The target was UPF0235 protein CVT80_05070 from Alphaproteobacteria.

Target sequence: MAARPRVSAEFDPAPFLDGTPFAVRATPRAGAEALRCEPGPPPVLHVRVTAPPDAGRANAAVVALLARALGVPKTRLELLRGGSGRDKLFRVRP

Starting antibody Fv, numbered sequentially along each chain: VH: QVQLVQSGAEVKKPGASVKVSCKAFGYTFTKHQIHWVRQAPGQGLEWVGWINPKNGETNYAQKFQGRVTMTRDTSISTAYMELSRLRSDDTAVYYCARLHFSRSSLDIWGQGTMVTVSS VL: DIQMTQSPSSVSASVGDRVTIACRASESVIEFLNWYQQRPGKAPQLLIYAADNLHSGVPSRFSGSGSGTDFTLTINSLQPEDFATYYCQQGFTTPLTFGGGTKLEIK

Modelled complex:
């Protein structure tokens, strides 16, 4: 039963690909993976992951979900702030 | 070619209302918030509020709550700001500006609309 | 509300000079700090977004730096068209707030 629906139908990744930092709010131990965009200002990507709240596992799951939703390799994602907290700052490297 | 064009200058008496229009050209109107910023003569910039053209949601600075209404008409790509119960210290140039969605910056500004409130 | 404090309020300088303008936020805005230029009688125009990114068409003599609460706009080798008023503005939370402005005048 490994369903993979997770990104709101209206999510547009293009605005997040230009190297500008963007905010992420992570919710670990969720019932399912999900991403939605709160428009802001600034926009906040709300990311729900099933991983436990421990920072290493939660961060890895958040990065994996973001990479998939944005259509970029994980190696282009840079965590700028918030490695151990729920509020994180990311960018997509050129 | 991306631009915001505002309605012309207005002169009003205290107690009246004013409605300023802001027409967008050259981009998808519903993809970016429209913000309103005013500038009294010789003074700095003061944020009034925003409207999300996609769904009509608004957010107003506390000092304008109850006196300002922001609306839009997506069929003509136009945002509006109405300010009621005008007083002399509302005399200012009123700007509309587009907030770039991901950059959180006001990247396109209208030319401004002078609103003068005098008895 | 996040208060934005700009200094100096005015500066006199000559063509060719280097000028710096400081902006301080009362609490962290991370990197969501913008700079605008306003020439007399004109609307403001975006110069720099997200602390250090030049807006399209802005000359490279403009640069921004900082994060958190302390930010700087630098103009290298001033040109005649750079004499204007400069505003910082936080784009981090509503109400969006501006600095008080820095008027750059020709000496």
């Amino acid at each position: 039963m490994a369903a993979r629906p997770r990104v709101s139908a209206e999510f547009d990744p293009a605005p997040f690909l230009d190297g500008t930092p963007f905010a992420v709010r992570a919710t670990p131990r969720a019932g399912a993976e999900a991403l939605r965009c709160e428009p802001g200002p600034p926009p906040v990507l709300h990311v729900r992951v099933t991983a436990p709240p421990d920072a290493g596992r939660a961060n890895a799951a958040v990065v994996a979900l973001l990479a998939r939703a944005l259509g970029v390799p994980k190696t282009r994602l840079e965590l700028l702030r918030g490695g151990s907290g729920r509020d994180k700052l990311f960018r997509v490297r050129p | 070619q991306v631009q915001l064009v505002q309605s012309g200058a207005e002169v009003k008496k205290p107690g009246a209302s004013v409605k300023v229009s802001c027409k967008a050209f050259g981009y998808t109107f519903t993809k970016h918030q429209i913000h309103w910023v005013r500038q009294a003569p010789g003074q700095g910039l003061e944020w009034v509020g925003w409207i999300n053209p996609k769904n009509g949601e608004t957010n107003y600075a506390q000092k304008f709550q109850g006196r300002v209404t922001m609306t839009r008409d997506t069929s003509i790509s136009t945002a509006y700001m109405e300010l009621s119960r005008l007083r002399s210290d509302d005399t200012a140039v009123y700007y509309c500006a587009r907030l770039h969605f991901s950059r959180s910056s006001l990247d396109i500004w209208g030319q401004g609309t002078m609103v003068t409130v005098s008895s | 509300d996040i208060q934005m404090t700009q200094s100096p309020s005015s500066v006199s300088a000559s063509v060719g000079d280097r000028v710096t303008i400081a902006c301080r936020a009362s609490e962290s805005v991370i990197e969501f700090l913008n700079w605008y230029q306003q020439r007399p009688g004109k609307a403001p125009q975006l110069l720099i977004y997200a602390a250090d990114n030049l807006h399209s068409g802005v000359p490279s003599r403009f640069s921004g730096s900082g994060s958190g609460t302390d930010f700087t706009l630098t103009i290298n080798s001033l040109q005649p068209e750079d004499f204007a008023t400069y505003y910082c503005q936080q784009g981090f939370t509503t109400p969006l707030t501006f600095g008080g402005g820095t008027k750059l005048e020709i000496k």

All structures and binding outcomes described here were predicted by computer, not measured.

The first mutant changed VL Asn53 to Arg in CDR-L2, which, according to the model, probably enhanced recognition relative to the starting design. The asparagine had made no stable contact with the target. The longer arginine reached target Gly19, lying against it and hydrogen bonding to its backbone, although this brought it near the like charge of target Arg91. This mutant became the reference, the best design so far, on which further mutations were built and judged.

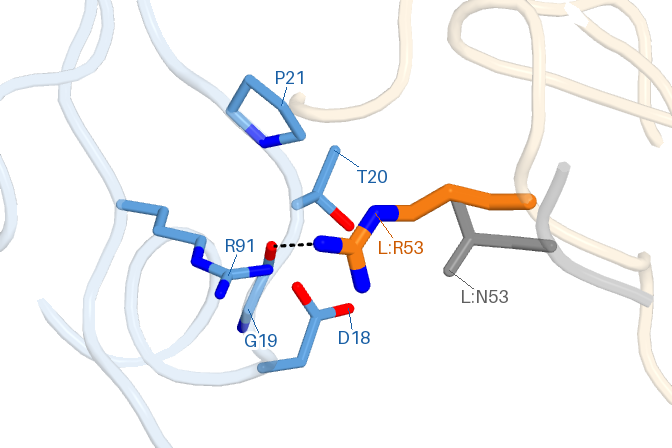
VL Asn53 to Arg, with the old side chain in gray, the new one in orange, and target Asp18, Gly19, Thr20, Pro21 and Arg91 in blue. The close-ups each come from a single predicted structure, whose polar contacts are dashed; only those that persist from model to model count as bonds in the text.

Mutating VL Phe32 to Leu in CDR-L1 reduced predicted binding. The aromatic ring had rested against target Pro42 and Leu89, whereas leucine reached only Pro42, suggesting that a large side chain was needed to span this nonpolar patch. Some packing was gained at target Pro41, but the losses included a salt bridge between VH Lys54 and target Glu10. Phenylalanine was retained.

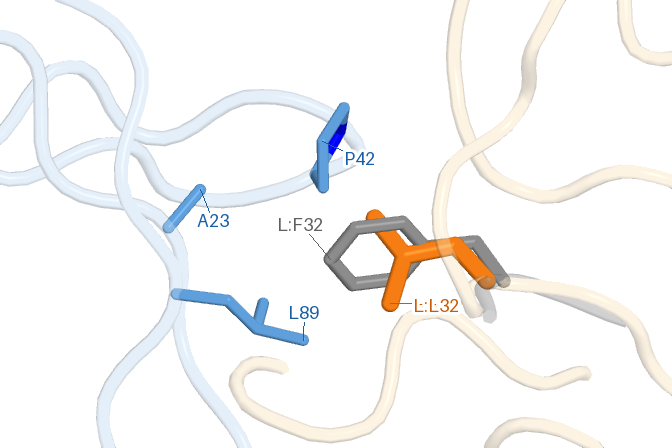
VL Phe32 to Leu, beside target Ala23, Pro42 and Leu89.

Against the reference, the VH Arg103 to Leu mutant lost heavily on predicted affinity. This CDR-H3 arginine had formed a salt bridge with target Asp18, and with leucine in its place the model could not position the antibody reliably. Leucine cannot pair with a carboxylate, so loss of the bridge was a likely cause. The mutation was discarded.

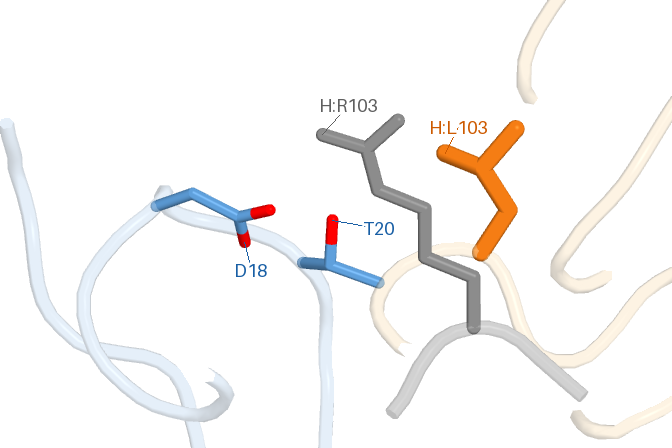
VH Arg103 to Leu, with target Asp18 and Thr20.

Modeling suggested that VH Gln33 to Phe, in CDR-H1, greatly loosened binding. Glutamine had hydrogen bonded to the backbone of target Gly40, in a proline-rich loop. A phenyl ring is bulkier and has no polar group to make that bond, but the mutant gave no dependable complex in which to separate these effects. Glutamine stayed.

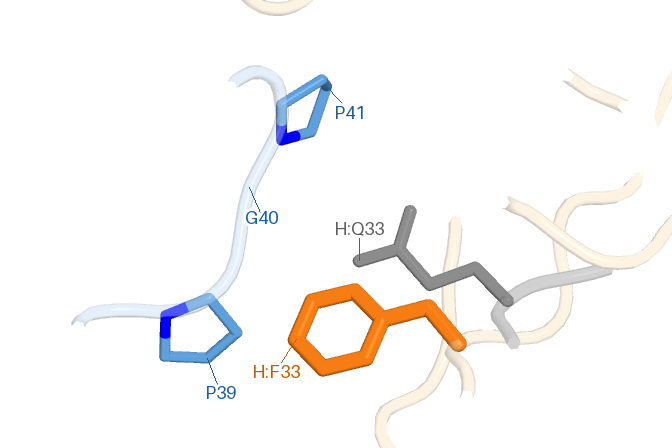
VH Gln33 to Phe, near target Pro39, Gly40 and Pro41.

With VH Phe101 changed to Met in CDR-H3, the antibody was expected to bind far worse. The ring had lain against target Phe16, Cys37, Pro39 and Pro43, a nonpolar surface assembled from helix, strand and loop. Methionine is also nonpolar, though more flexible, yet its binding mode was too uncertain to show what had gone wrong. The reference was unchanged.

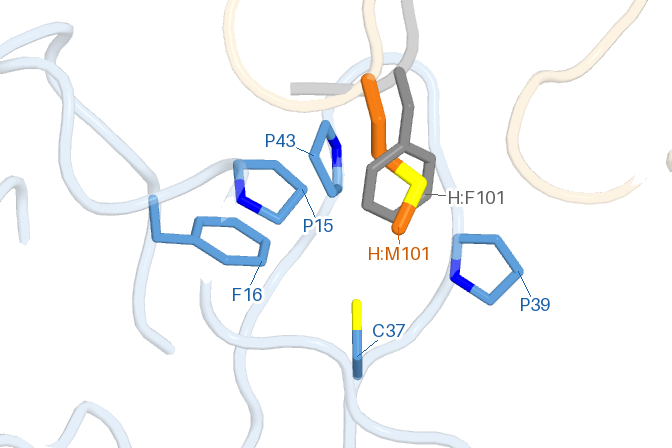
VH Phe101 to Met, among target Pro15, Phe16, Cys37, Pro39 and Pro43.

According to the model, VH Gln33 to Trp probably impaired recognition severely. As with phenylalanine, no trustworthy arrangement of the complex emerged. Tryptophan can donate a hydrogen bond, but its donor sits in a large, rigid ring system that presumably could not approach the backbone of target Gly40 as glutamine had. This mutation was also dropped.

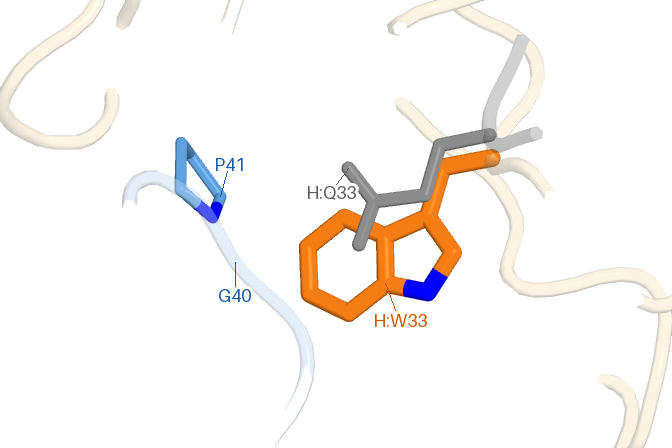
VH Gln33 to Trp, with target Gly40 and Pro41.

In CDR-L3, VL Phe92 to Lys boosted predicted binding. Both side chains only grazed target Pro41 and Pro42, so local contacts did not explain the gain. Elsewhere, VH Trp50 came to rest on target Pro41, and VL Arg53 added a hydrogen bond to the backbone of target Asp18. The benefit may therefore have been indirect. Lysine joined VL Arg53 in the new reference.

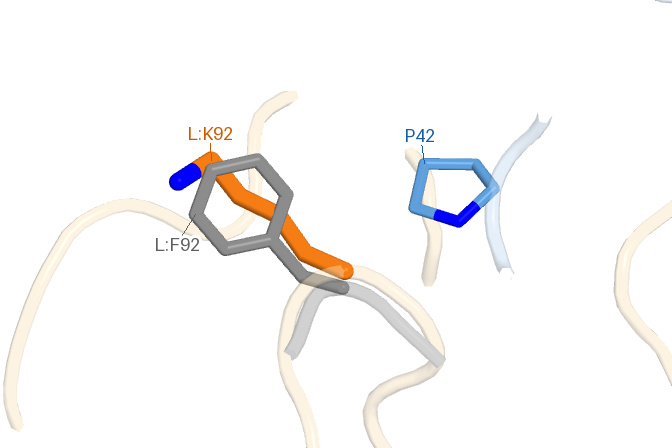
VL Phe92 to Lys, near target Pro42.

The VL Glu31 to Val mutant beat the reference on predicted affinity. In CDR-L1, glutamate had formed a salt bridge with target Arg81, and valine exchanged this for packing against target Pro21 and Leu89. Exposed salt bridges often contribute little because water competes for both charges, so covering nonpolar surface was plausibly the better trade. The contact between VH Trp50 and target Pro41 disappeared, suggesting that it was dispensable. Valine was carried forward in the reference.

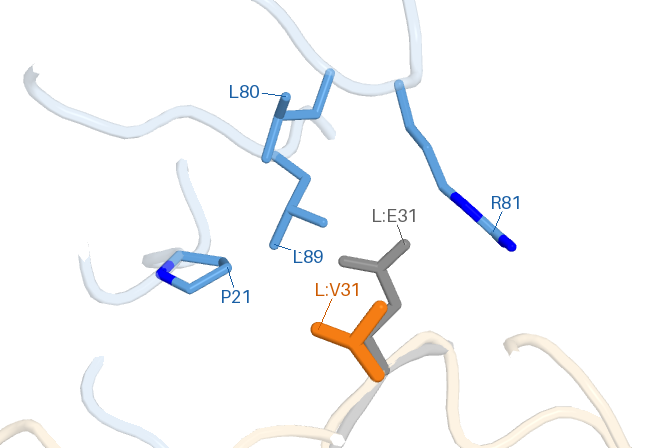
VL Glu31 to Val, with target Pro21, Leu80, Arg81 and Leu89.

The modeled complex suggested that VL Phe32 to Trp left binding about the same. Tryptophan preserved the contacts with target Pro42 and Leu89 and also reached target Ala23. Taken with the leucine mutant, this implied that spanning target Pro42 and Leu89 mattered, while further coverage added little. The reference kept phenylalanine.

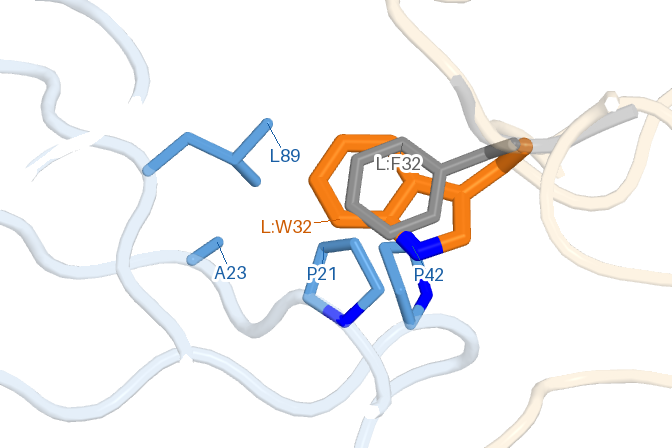
VL Phe32 to Trp, beside target Pro21, Ala23, Pro42 and Leu89.

With VH Ser104 changed to Phe in CDR-H3, the antibody was expected to bind worse. Serine had sat against target Pro42, and the ring extended this contact to Pro41 and Pro43. Although neighboring residues also gained contacts, VH Gln33 lost its hydrogen bond to target Gly40, and VH Phe101 lost touch with target Phe16 and Pro39. The added bulk seemed to displace more useful interactions, and serine was retained.

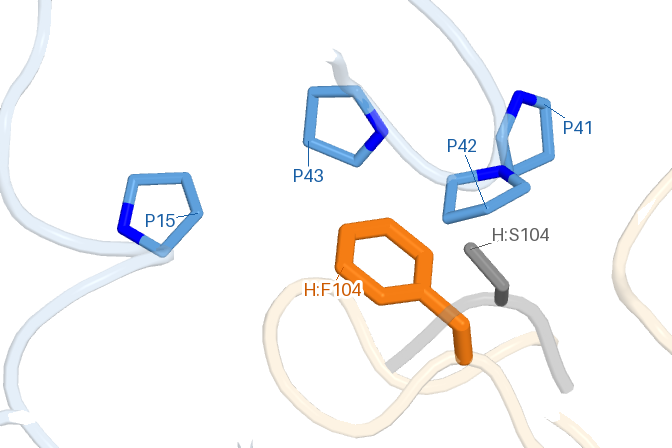
VH Ser104 to Phe, with target Pro15, Pro41, Pro42 and Pro43.

By the model's estimate, VL Lys92 to Glu probably impaired recognition. Glutamate, like lysine, merely brushed target Pro41 and Pro42, so the contacts offered no explanation. A longer-range preference for positive charge would fit lysine's advantage over both phenylalanine and glutamate, but this remained an inference. Lysine stayed.

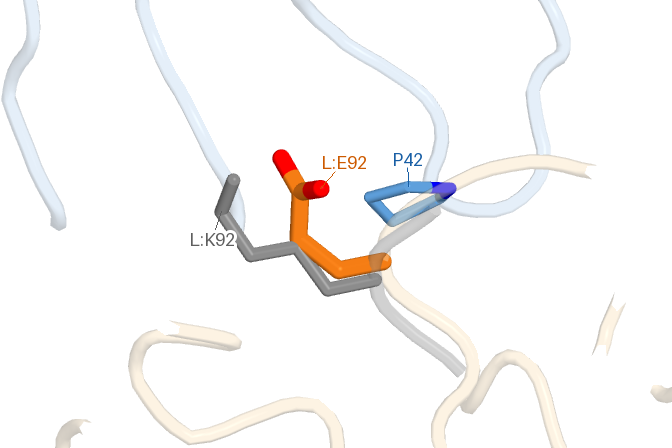
VL Lys92 to Glu, near target Pro42.

Mutating VH Gln33 to Ser sharply reduced predicted binding. The short serine scarcely reached target Pro39 and Gly40, and the backbone hydrogen bond was gone. VH Phe101 also parted from target Pro43, and VH Ser102 from target Pro15. New contacts, including a salt bridge between VH Lys31 and target Asp12, did not compensate. Since both small polar and large aromatic replacements fared badly, the site appeared to need the reach and slim polar tip of glutamine, which was kept.

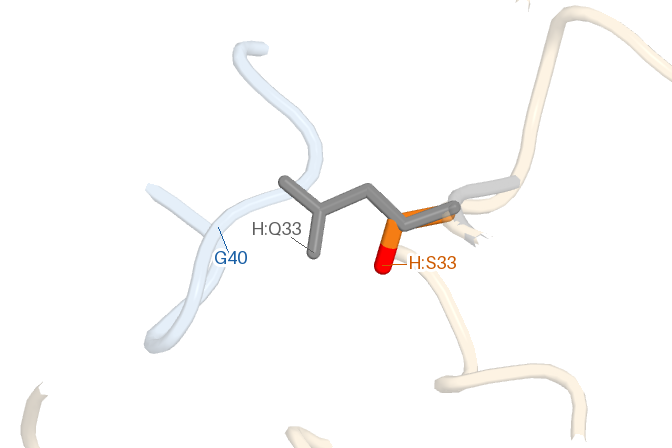
VH Gln33 to Ser near target Gly40, with the old binder superimposed on the new pose.

The VH Phe101 to Leu mutant roughly tied with the reference on predicted affinity. Phenylalanine had covered target Pro15, Phe16, Cys37, Pro39 and Pro43, while leucine retained only Pro15. New packing of VH Ser102 against target Phe16 and of VH His35 against target Pro41 may have made up the difference. An aromatic ring thus seemed optional, although the contacts did not reveal why leucine was tolerated and methionine was not. The mutation was not adopted.

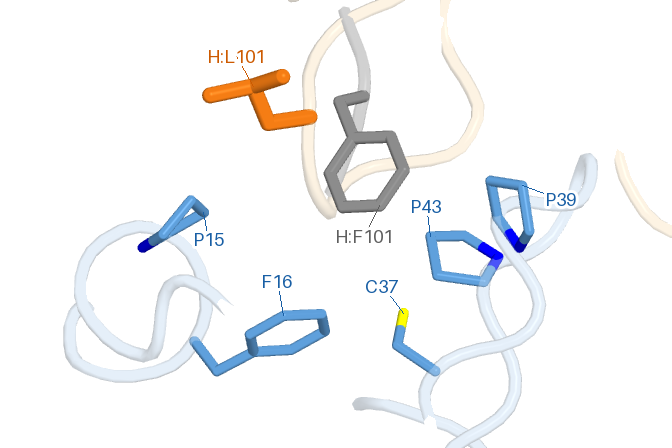
VH Phe101 to Leu, among target Pro15, Phe16, Cys37, Pro39 and Pro43.

Modeling suggested that VL Arg53 to Gln did not appreciably change binding. Arginine had hydrogen bonded to the backbone of target Asp18 and Gly19 and lain against Gly19 and Thr20, whereas glutamine held no lasting contact. Relief of repulsion from target Arg91 may have offset those losses. However, asparagine had also lacked contacts and had ranked below arginine in an earlier background, so contacts alone did not explain this position. Arginine remained.

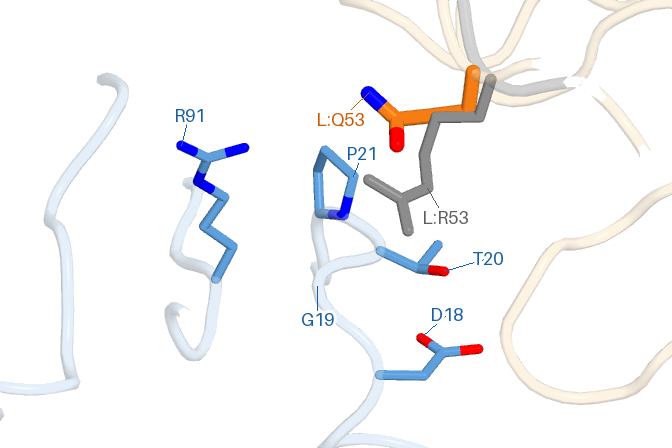
VL Arg53 to Gln, with target Asp18, Gly19, Thr20, Pro21 and Arg91.

With VH Arg103 changed to Phe, the antibody was expected to bind far worse. The salt bridge to target Asp18 and the packing against Thr20 gave way to a contact with target Pro21, and the antibody shifted on the target. VH Phe101 moved from target Pro15 and Phe16 toward Gly40 and Pro41, and VH Gln33 lost its hydrogen bond. Together with the leucine result at VH position 103, this suggested that the charge pair helped to orient the whole interface. The mutation was discarded.

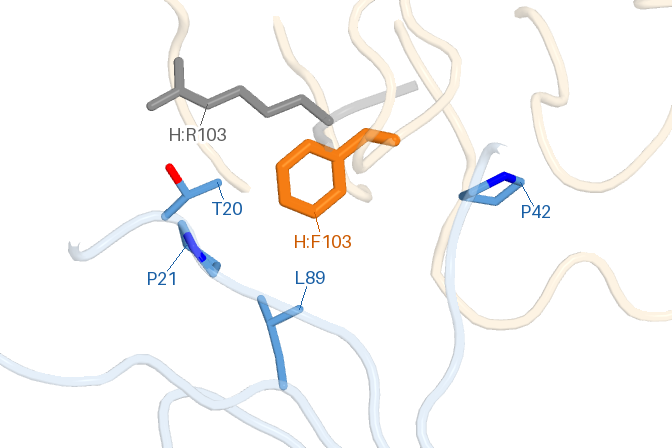
VH Arg103 to Phe near target Thr20, Pro21, Pro42 and Leu89, with the old binder superimposed on the new pose.

The best design overall combined VL Glu31 to Val, VL Asn53 to Arg and VL Phe92 to Lys, leaving VH unchanged. It was predicted to bind far better than the starting design, and its interface was modeled with confidence.

Final sequence: VH: QVQLVQSGAEVKKPGASVKVSCKAFGYTFTKHQIHWVRQAPGQGLEWVGWINPKNGETNYAQKFQGRVTMTRDTSISTAYMELSRLRSDDTAVYYCARLHFSRSSLDIWGQGTMVTVSS VL: DIQMTQSPSSVSASVGDRVTIACRASESVIVFLNWYQQRPGKAPQLLIYAADRLHSGVPSRFSGSGSGTDFTLTINSLQPEDFATYYCQQGKTTPLTFGGGTKLEIK

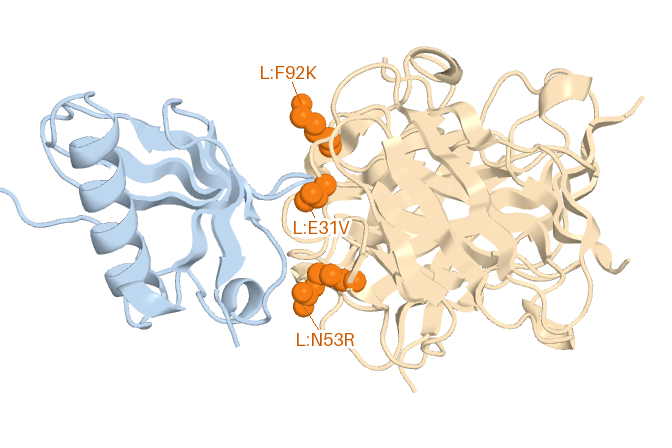
The whole final complex, with the target in pale blue, the binder in pale orange, and side chains that differ from the start as orange spheres.

For this target, the predictions favored a binder with well-placed polar anchors amid nonpolar packing. The anchors were VH Arg103, a positive charge paired with target Asp18, and VH Gln33, an amide long enough to reach the backbone of target Gly40. The packing called for phenylalanine or leucine at VH position 101 against target Pro15, an aromatic ring at VL position 32 across target Pro42 and Leu89, and a compact nonpolar residue such as valine at VL position 31 against target Pro21 and Leu89. Lysine was preferred at VL position 92 despite little direct contact, while arginine and glutamine served about equally at VL position 53.

The predictions disfavored nonpolar replacements for VH Arg103, aromatic or short replacements for VH Gln33, methionine at VH position 101, leucine at VL position 32 and glutamate at VL position 92. They also favored keeping VH Ser104 small, since a ring there touched more of the target but appeared to unsettle the interactions around it.